The surface this nanobody covers belongs to a nuclear transport factor 2 family protein from Paenibacillus tarimensis. It takes in an exposed loop, parts of two helices, a little strand and a methionine-rich stretch near the end of the chain. All the structures and outcomes here are computed, and none comes from a binding experiment.

Target sequence: MSQHAMQELFHKFCQSILEKNMDDFFELFDDEAVFEYPYAPNGYTERMEGKEAIVRHLKDFPQQVDITQFGEPSFYFTLDPSVMIVEFEVTDGRMLSTGKPYLQKYISVIKTKNSKIIHYKDYWNPLVALAAMQGEMQQQAF

Starting nanobody: DVQLVESGGGLVQPGGSLRLSCAASESNSIFAKDAWYRQGPGEQRELVAVINNEGNTKYADSVKGRFTISRDNAKNMVYLLMSNLRPEDTAVYYCNRLNSDPWGQGTQVTVSS

Here is the predicted structure of the unmutated complex.
């Protein structure tokens, strides 16, 4: 894909999250796409192989985390024209289980083929996630 | 598809103890919780115990002080240690990733003299 087309794909990625439109989000991925969490703590999901696994894992994300604003992304293009790196952050968002701010910072390594994402490496800070979830069990209903 | 297999149920006398096990085929999300539910005869399935990613726990009032949920993430195992069992604890027990499909077959616990 061209550099412009890859940037447009990333803007669709962000917009689908902001709108909570997970059907549009999943349409960005190839059926055989791989999604990874390289910084996930041991014992938690680190890798999803195929769109069905991605859907199973991410369909409930909007019920866990409410992201309402991303900051301006920084795009980095590589010698491989199918690969783009993006730095971006959440500037307004909340963990729904606690109502605490979720101000995550991301690096994403995105590989595309045939105008679809075929590999997404989602680098995030697990300490930010854990801090936002502190106290969630006090609000757990029975 | 995540597969959840419960085991460790059985017949026990009042005041007895049992340890239930739940084997999951996949790791869980860091944002998710693990839970035990139970369903008595003619009753709706009810939440009994919950554990989150940090090991914090919460229990239904009916089982507080008697039941303990724990987890071994490296093995994809969730446990329910049941102590001081009462006849009203008789139910099919299910593990789940907090009221989501799929559900396992469950494991029967019967407390009777």
């Amino acid at each position: 894909m061209s550099q412009h087309a890859m940037q447009e794909l990333f803007h669709k990625f962000c917009q689908s999250i902001l709108e909570k439109n997970m059907d549009d989000f999943f349409e960005l991925f190839d059926d055989e796409a791989v999604f990874e969490y390289p910084y996930a703590p041991n014992g938690y999901t680190e890798r999803m192989e195929g769109k069905e696994a991605i859907v199973r894992h991410l369909k409930d994300f909007p019920q866990q985390v409410d992201i309402t604003q991303f900051g301006e992304p920084s795009f980095y293009f590589t010698l491989d024209p199918s690969v783009m790196i993006v730095e971006f952050e959440v500037t307004d968002g909340r963990m729904l289980s606690t109502g605490k701010p979720y101000l995550q910072k991301y690096i994403s390594v995105i590989k595309t083929k045939n105008s679809k994402i075929i590999h997404y490496k989602d680098y995030w800070n697990p300490l930010v996630a854990l801090a936002a979830m502190q106290g969630e069990m006090q609000q757990q209903a029975f | 598809d995540v597969q959840l297999v419960e085991s460790g149920g059985g017949l026990v006398q009042p005041g007895g103890s049992l340890r239930l096990s739940c084997a999951a085929s996949e790791s869980n999300s860091i944002f998710a919780k693990d839970a035990w539910y139970r369903q008595g005869p003619g009753e709706q399935r009810e939440l009994v115990a919950v554990i989150n990613n940090e090991g914090n726990t919460k229990y239904a009032d009916s089982v507080k002080g008697r039941f303990t949920i724990s987890r071994d993430n490296a093995k994809n195992m969730v446990y329910l240690l049941m102590s001081n069992l009462r006849p009203e604890d008789t139910a099919v027990y299910y593990c789940n990733r907090l009221n989501s499909d799929p559900w396992g077959q469950g494991t029967q616990v019967t407390v009777s003299s």

Numbering runs sequentially along each chain, with no antibody scheme. At the start, the nanobody's first binding loop, CDR1, lies along the target's Tyr44 and Thr45, while CDR2 meets the target's Met133 and Met137. Each step mutates the best design so far, the template. Mutations are always in the binder, and the residues they contact are the target's.

Step 1 pairs A32S with E54V. The binder's Ala32 has no steady contact, and its Glu54 rests against Leu130. The modelled interaction gets far weaker, and no reliable pose emerges. That leaves no new contacts to explain the loss or divide the blame.

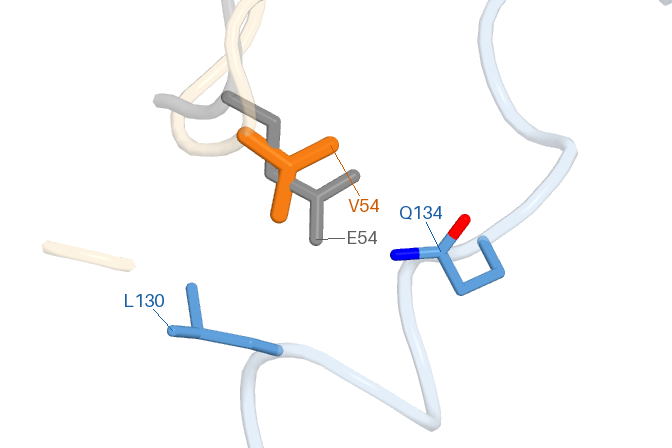
E54V beside the target's Leu130 and Gln134, with the old side chain gray, the new one orange and target residues blue. These views use one predicted model apiece and draw its polar contacts as dashes; the text counts only contacts that most of the models share.

Step 2 tries N53A and S100Y. The binder's Asn53 touches Tyr44 and Met133 and hydrogen-bonds to the former through its backbone, while Ser100 in CDR3 has no lasting partner. The pair is predicted to be very damaging. The binder's placement becomes uncertain, so the cause stays hidden.

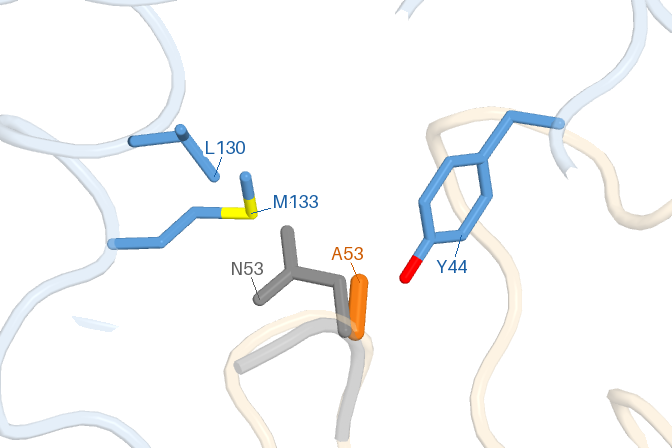
N53A overlaid on the template's pose, near the target's Tyr44, Leu130 and Met133.

Step 3 brings N28F and S29D to CDR1, where Asn28 makes a backbone-to-backbone hydrogen bond with Thr45 and Ser29 only grazes Tyr44, Thr45 and His57. This is predicted to diminish binding. Phe28 keeps the bond and leans on Tyr44, and Asp29 meets His57. These added contacts don't explain the decline, though moving a charge against the target may carry a cost.

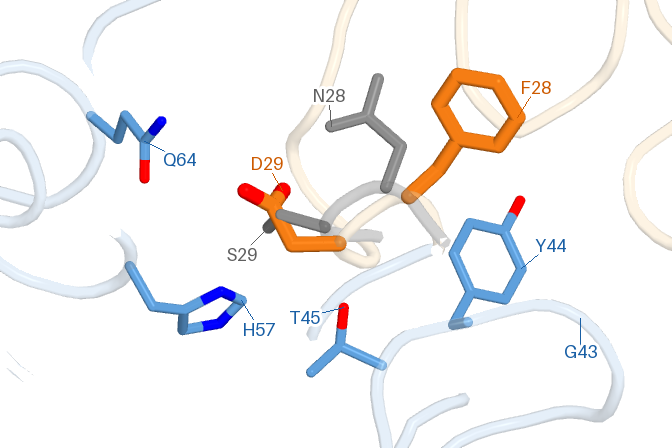
N28F and S29D with the target's Tyr44, Thr45 and His57.

Step 4 combines N28L, K33V and L98G. The binder's Asn28 has its bond to Thr45, Lys33 hydrogen-bonds to Gln140, and Leu98 brushes that same glutamine. Predicted binding falls sharply, with no dependable pose. Losing the lysine's bond or loosening CDR3 with glycine could contribute, but neither is tested alone.

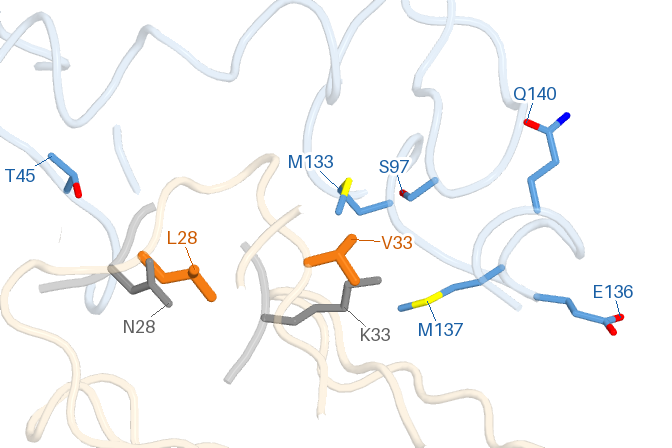
N28L and K33V near the target's Thr45, Met137 and Gln140.

Step 5 takes N53A again, now with N56V. In CDR2, Asn53 lies against Tyr44 and Met133, and Asn56 against Met137. The combination is predicted to boost binding and becomes the template. Ala53 still touches Tyr44, Val56 stays on Met137, and the binder's Lys33 now reaches Glu136 and Met137. Nonpolar side chains plausibly suit these greasy partners better than amides, which must shed water to pack. Evidently N53A can work in different company from that of step 2.

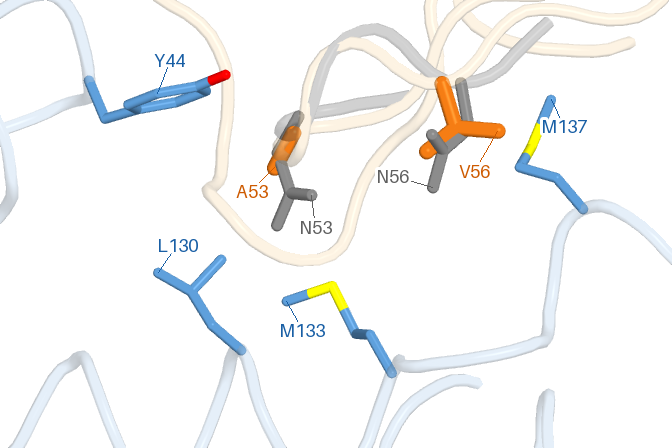
N53A and N56V with the target's Tyr44, Met133 and Met137.

Step 6 introduces S29L, A53Y and Y59F. The binder's Ala53 sits on Tyr44, whereas Ser29 only skims the Tyr44 loop, His57 and Gln64, and Tyr59 hardly reaches Phe142. The modelled interaction gets much weaker and has no settled pose. A tyrosine may be too bulky for the alanine's place, though either companion could be responsible.

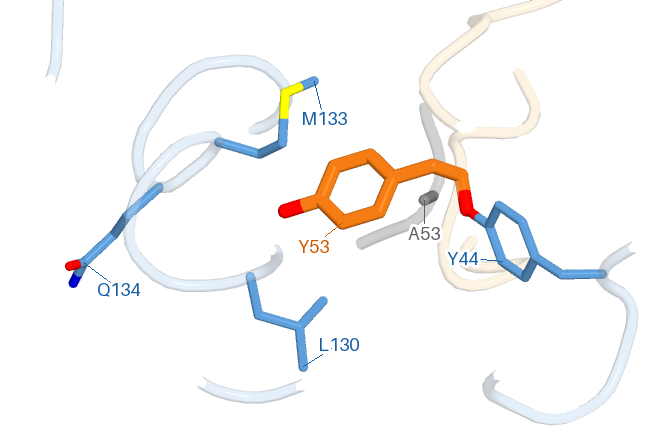
A53Y among the target's Tyr44, Leu130, Met133 and Gln134.

In step 7 the mutations are S29D, A53P and K58R. Besides the lightly engaged Ser29 and Ala53 on Tyr44, they replace the binder's Lys58, which lies along Met137, Gln140 and Phe142 and hydrogen-bonds to the backbone of Gln138 and Gln140. The set is predicted to diminish binding greatly. Without a trustworthy pose, one can only guess that proline strains CDR2 or that arginine fits the target's tail poorly.

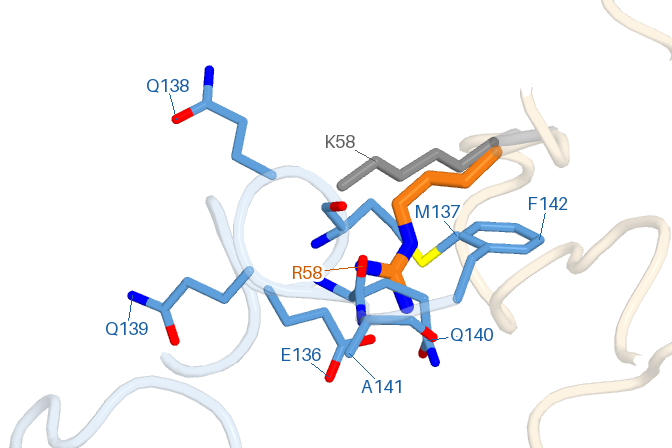
K58R overlaid on the template's pose, along the target's Glu136 to Phe142.

Step 8 makes E26Y and F31I. The binder's Glu26 forms a salt bridge with Arg56, and Phe31 nestles among Phe61, Gln64, Val65, Met95, Tyr102 and Ala129. These are predicted to be highly damaging. Tyr26 touches Arg56 but cannot pair with its charge. Ile31 finds Met133 yet loses Val65, Tyr102 and Ala129, and the binder's Ser27 lets go of Tyr44 and Thr45. The lost charge pair and a less well filled pocket probably both matter.

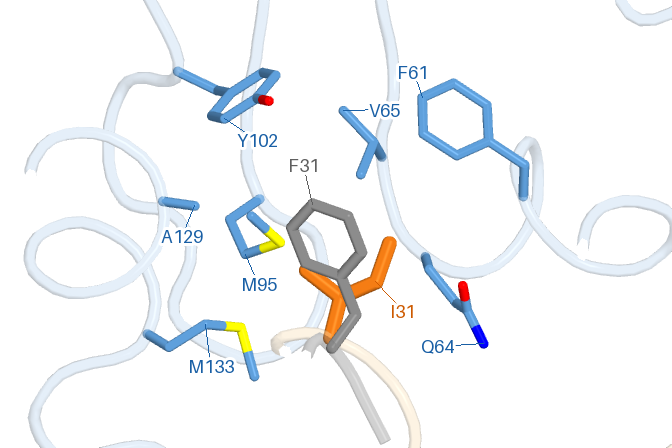
F31I surrounded by the target's Phe61, Val65, Met95, Tyr102 and Ala129.

Step 9 joins K33L to E54V. In this template Lys33 touches Glu136 and Met137 and bonds to Gln140, while Glu54 touches Gln134. The modelled interaction gets stronger, and both mutations are carried forward. Leu33 settles against Ser97 and Met137, Val54 covers Leu130, Met133 and Gln134, and the binder's Asn52 gains a hydrogen bond to the backbone of Met133. Removing charges from a largely hydrophobic patch is the likely benefit. In hindsight, step 1 may have suffered from A32S or from its different template.

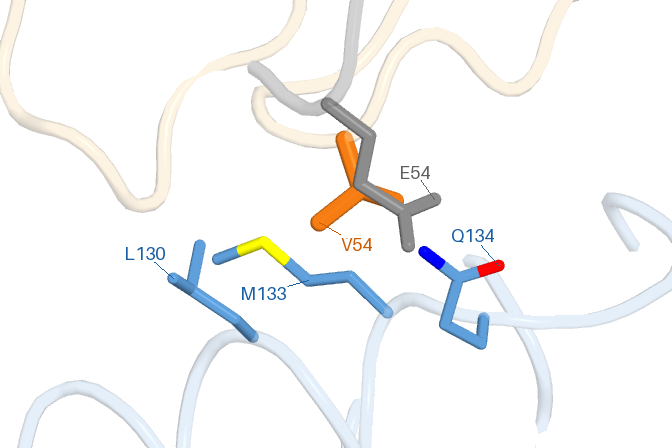
E54V with the target's Leu130, Met133 and Gln134.

Step 10 applies N28Q, D34L and S100Y. The binder's Asn28 holds Thr45 through backbone hydrogen bonds, Asp34 has no steady partner, and Ser100 just brushes Lys59 and Asp60. The trio is predicted to be advantageous and forms the new template. Gln28 preserves the bonds, and Leu34 stays clear of the target. Tyr100 lies against Lys59 and Asp60 and hydrogen-bonds to the backbone of Arg56. That extra hold on the helix is an appealing explanation, but it isn't isolated, and the same tyrosine was part of the loss in step 2.

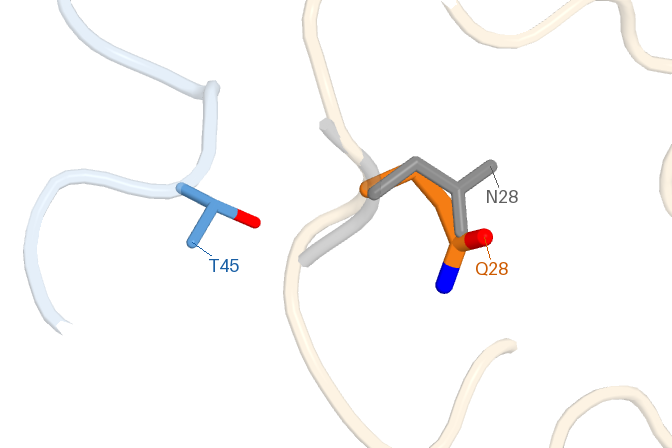
N28Q next to the target's Thr45.

Step 11 tests A53K and K58V. The binder's Ala53 now contacts Tyr44 and Met133, with a backbone bond to the tyrosine, and Lys58 spans Met137 and Phe142. The modelled interaction gets far weaker, leaving no convincing pose. A long, charged lysine may be unwelcome between hydrophobic neighbours, and valine may be too short to span the other pair.

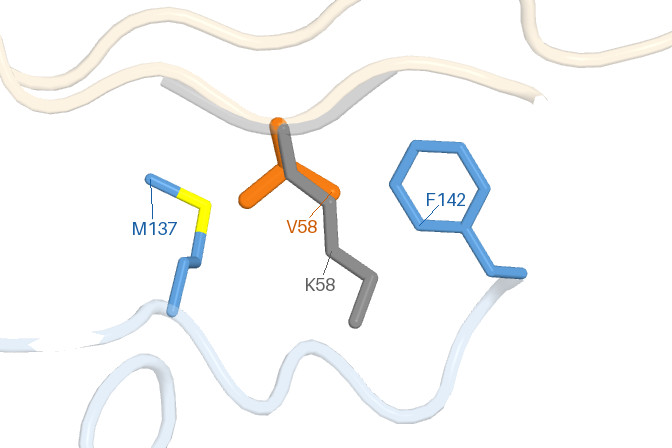
K58V overlaid on the template's pose, beside the target's Met137 and Phe142.

Step 12 makes V56L and Y59A, where the binder's Val56 rests on Met137 and Tyr59 scarcely touches Phe142. They are predicted to be tolerated, with essentially no change, so the template stays. Leu56 extends to Gly135 and Glu136 as well, and Ala59 remains marginal. Position 56 seems to accept either aliphatic side chain, and the ring at 59 appears dispensable.

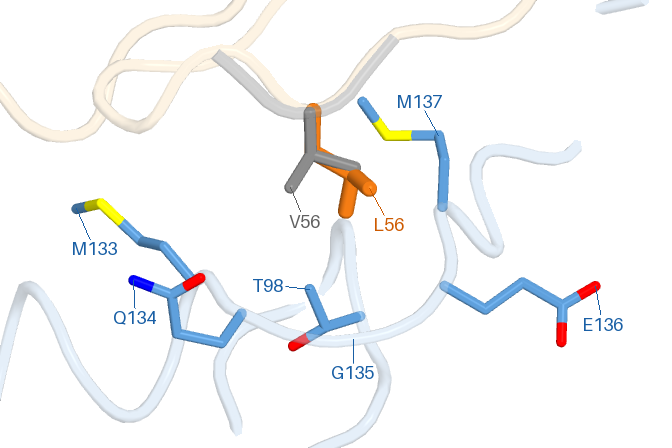
V56L near the target's Gly135, Glu136 and Met137.

Step 13 groups L33T, K58W and Y100R. The binder's Leu33 touches Ser97 and Met137, Lys58 lies on Met137 and Phe142, and Tyr100 holds the helix at Arg56, Lys59 and Asp60. Together they are predicted to diminish binding severely, and the pose is unresolved. Three contact points change at once, so no culprit stands out, although arginine could be repelled by the helix's positive charges.

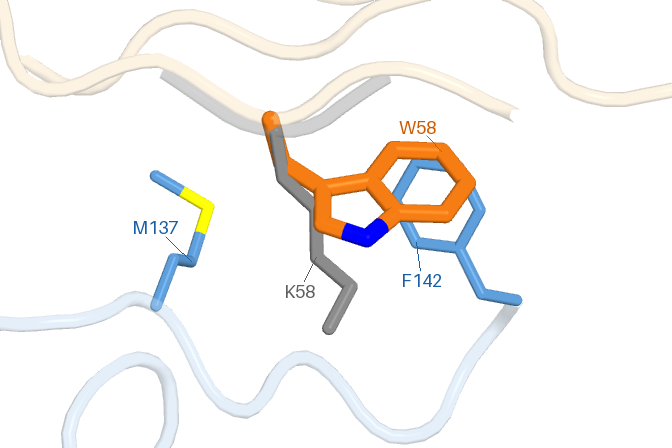
K58W overlaid on the template's pose, near the target's Met137 and Phe142.

Step 14 consists of A53E, V54S and L98Y. The binder's Ala53 meets Tyr44 and Met133, Val54 covers Leu130, Met133 and Gln134, and Leu98 grazes Ala141. The result is predicted to be very damaging. New hydrogen bonds do form, from Glu53 to Tyr44, Ser54 to Gln134 and Tyr98 to Gln139, but position 54 loses Leu130. The bonds probably cannot repay the cost of putting polar groups on this hydrophobic surface.

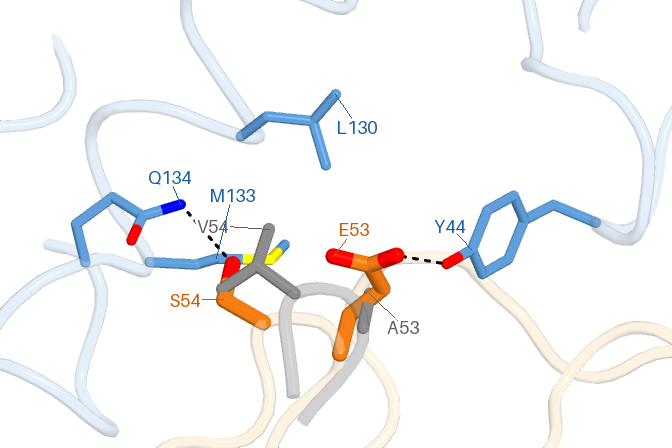
A53E and V54S with the target's Tyr44, Leu130, Met133 and Gln134.

Step 15 couples I30N with N52S. The binder's Ile30 is tucked among Pro41, Tyr44, Trp124 and Leu130, while Asn52 touches Met137 and bonds to the backbone of Met133. Predicted binding drops steeply, with no credible pose. An amide is likely a poor match for the isoleucine's oily pocket, and serine may fall short of the backbone bond.

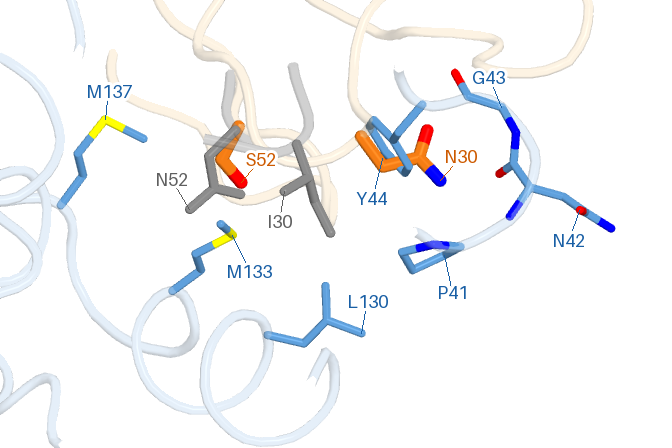
I30N and N52S overlaid on the template's pose, with the target's Pro41, Tyr44, Leu130, Met133 and Met137.

Step 16 uses V54Y, K58L and D101W. The binder's Val54 sits on Leu130, Met133 and Gln134, Lys58 on Met137 and Phe142, and Asp101 makes a backbone hydrogen bond with Lys59. The modelled interaction gets weaker. Tyr54 and Leu58 keep their partners, with the leucine adding Gln139, but Trp101 loses the bond and the binder's Leu33 slips off Met137. Those losses may outweigh the added hydrophobic surface.

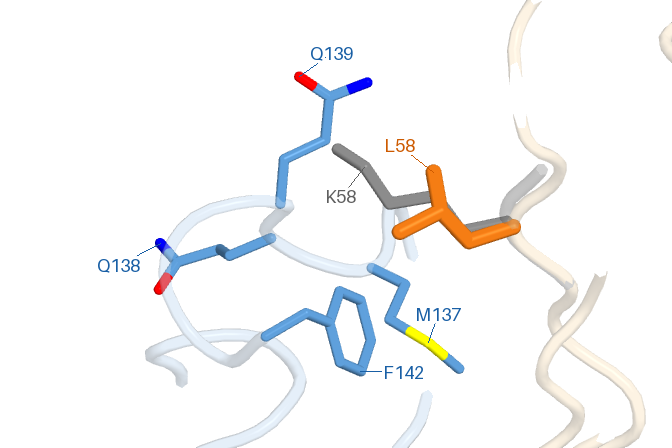
K58L beside the target's Met137, Gln139 and Phe142.

The best design overall is the template from step 10, carrying N28Q, K33L, D34L, N53A, E54V, N56V and S100Y. It is predicted to bind far better than the starting nanobody, and its modelled interface is a confident one.

Final nanobody: DVQLVESGGGLVQPGGSLRLSCAASESQSIFALLAWYRQGPGEQRELVAVINAVGVTKYADSVKGRFTISRDNAKNMVYLLMSNLRPEDTAVYYCNRLNYDPWGQGTQVTVSS

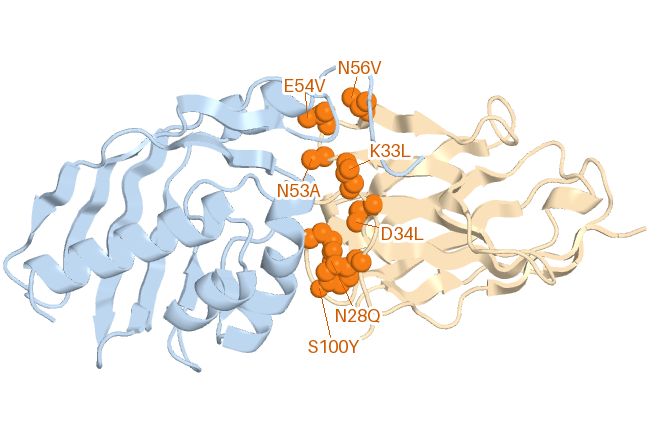
The whole final complex, with the target pale blue, the binder pale orange and side chains that differ from the start as orange spheres.

For this target, the predictions favor a hydrophobic centre held by polar contacts at its edges, though mutations always came in groups and single-position preferences remain inferences. In CDR1, that means Ile30 against the target's Tyr44, Trp124 and Leu130, and aromatic Phe31 in the pocket by Phe61 and Met95. The target's Leu130, Met133 and Met137 suit modest nonpolar side chains: leucine at binder position 33, alanine at 53, valine at 54, and valine or leucine at 56.

Around that centre, the predictions favor keeping the binder's Glu26 paired with the target's Arg56, the backbone at binder positions 27 and 28 bonded to Thr45, and Asn52 bonded to Met133. In CDR3, Tyr100 and Asp101 hold the target's helix, where the binder's Arg97 forms a salt bridge with Asp60. The binder's Lys58 is best left on Met137 and Phe142, since every variant replacing it lost ground. The changes to avoid are bulk, charge or proline at binder position 53, polar side chains at 30 or 54, a smaller one at 31, and crowding position 29 with aspartate or leucine.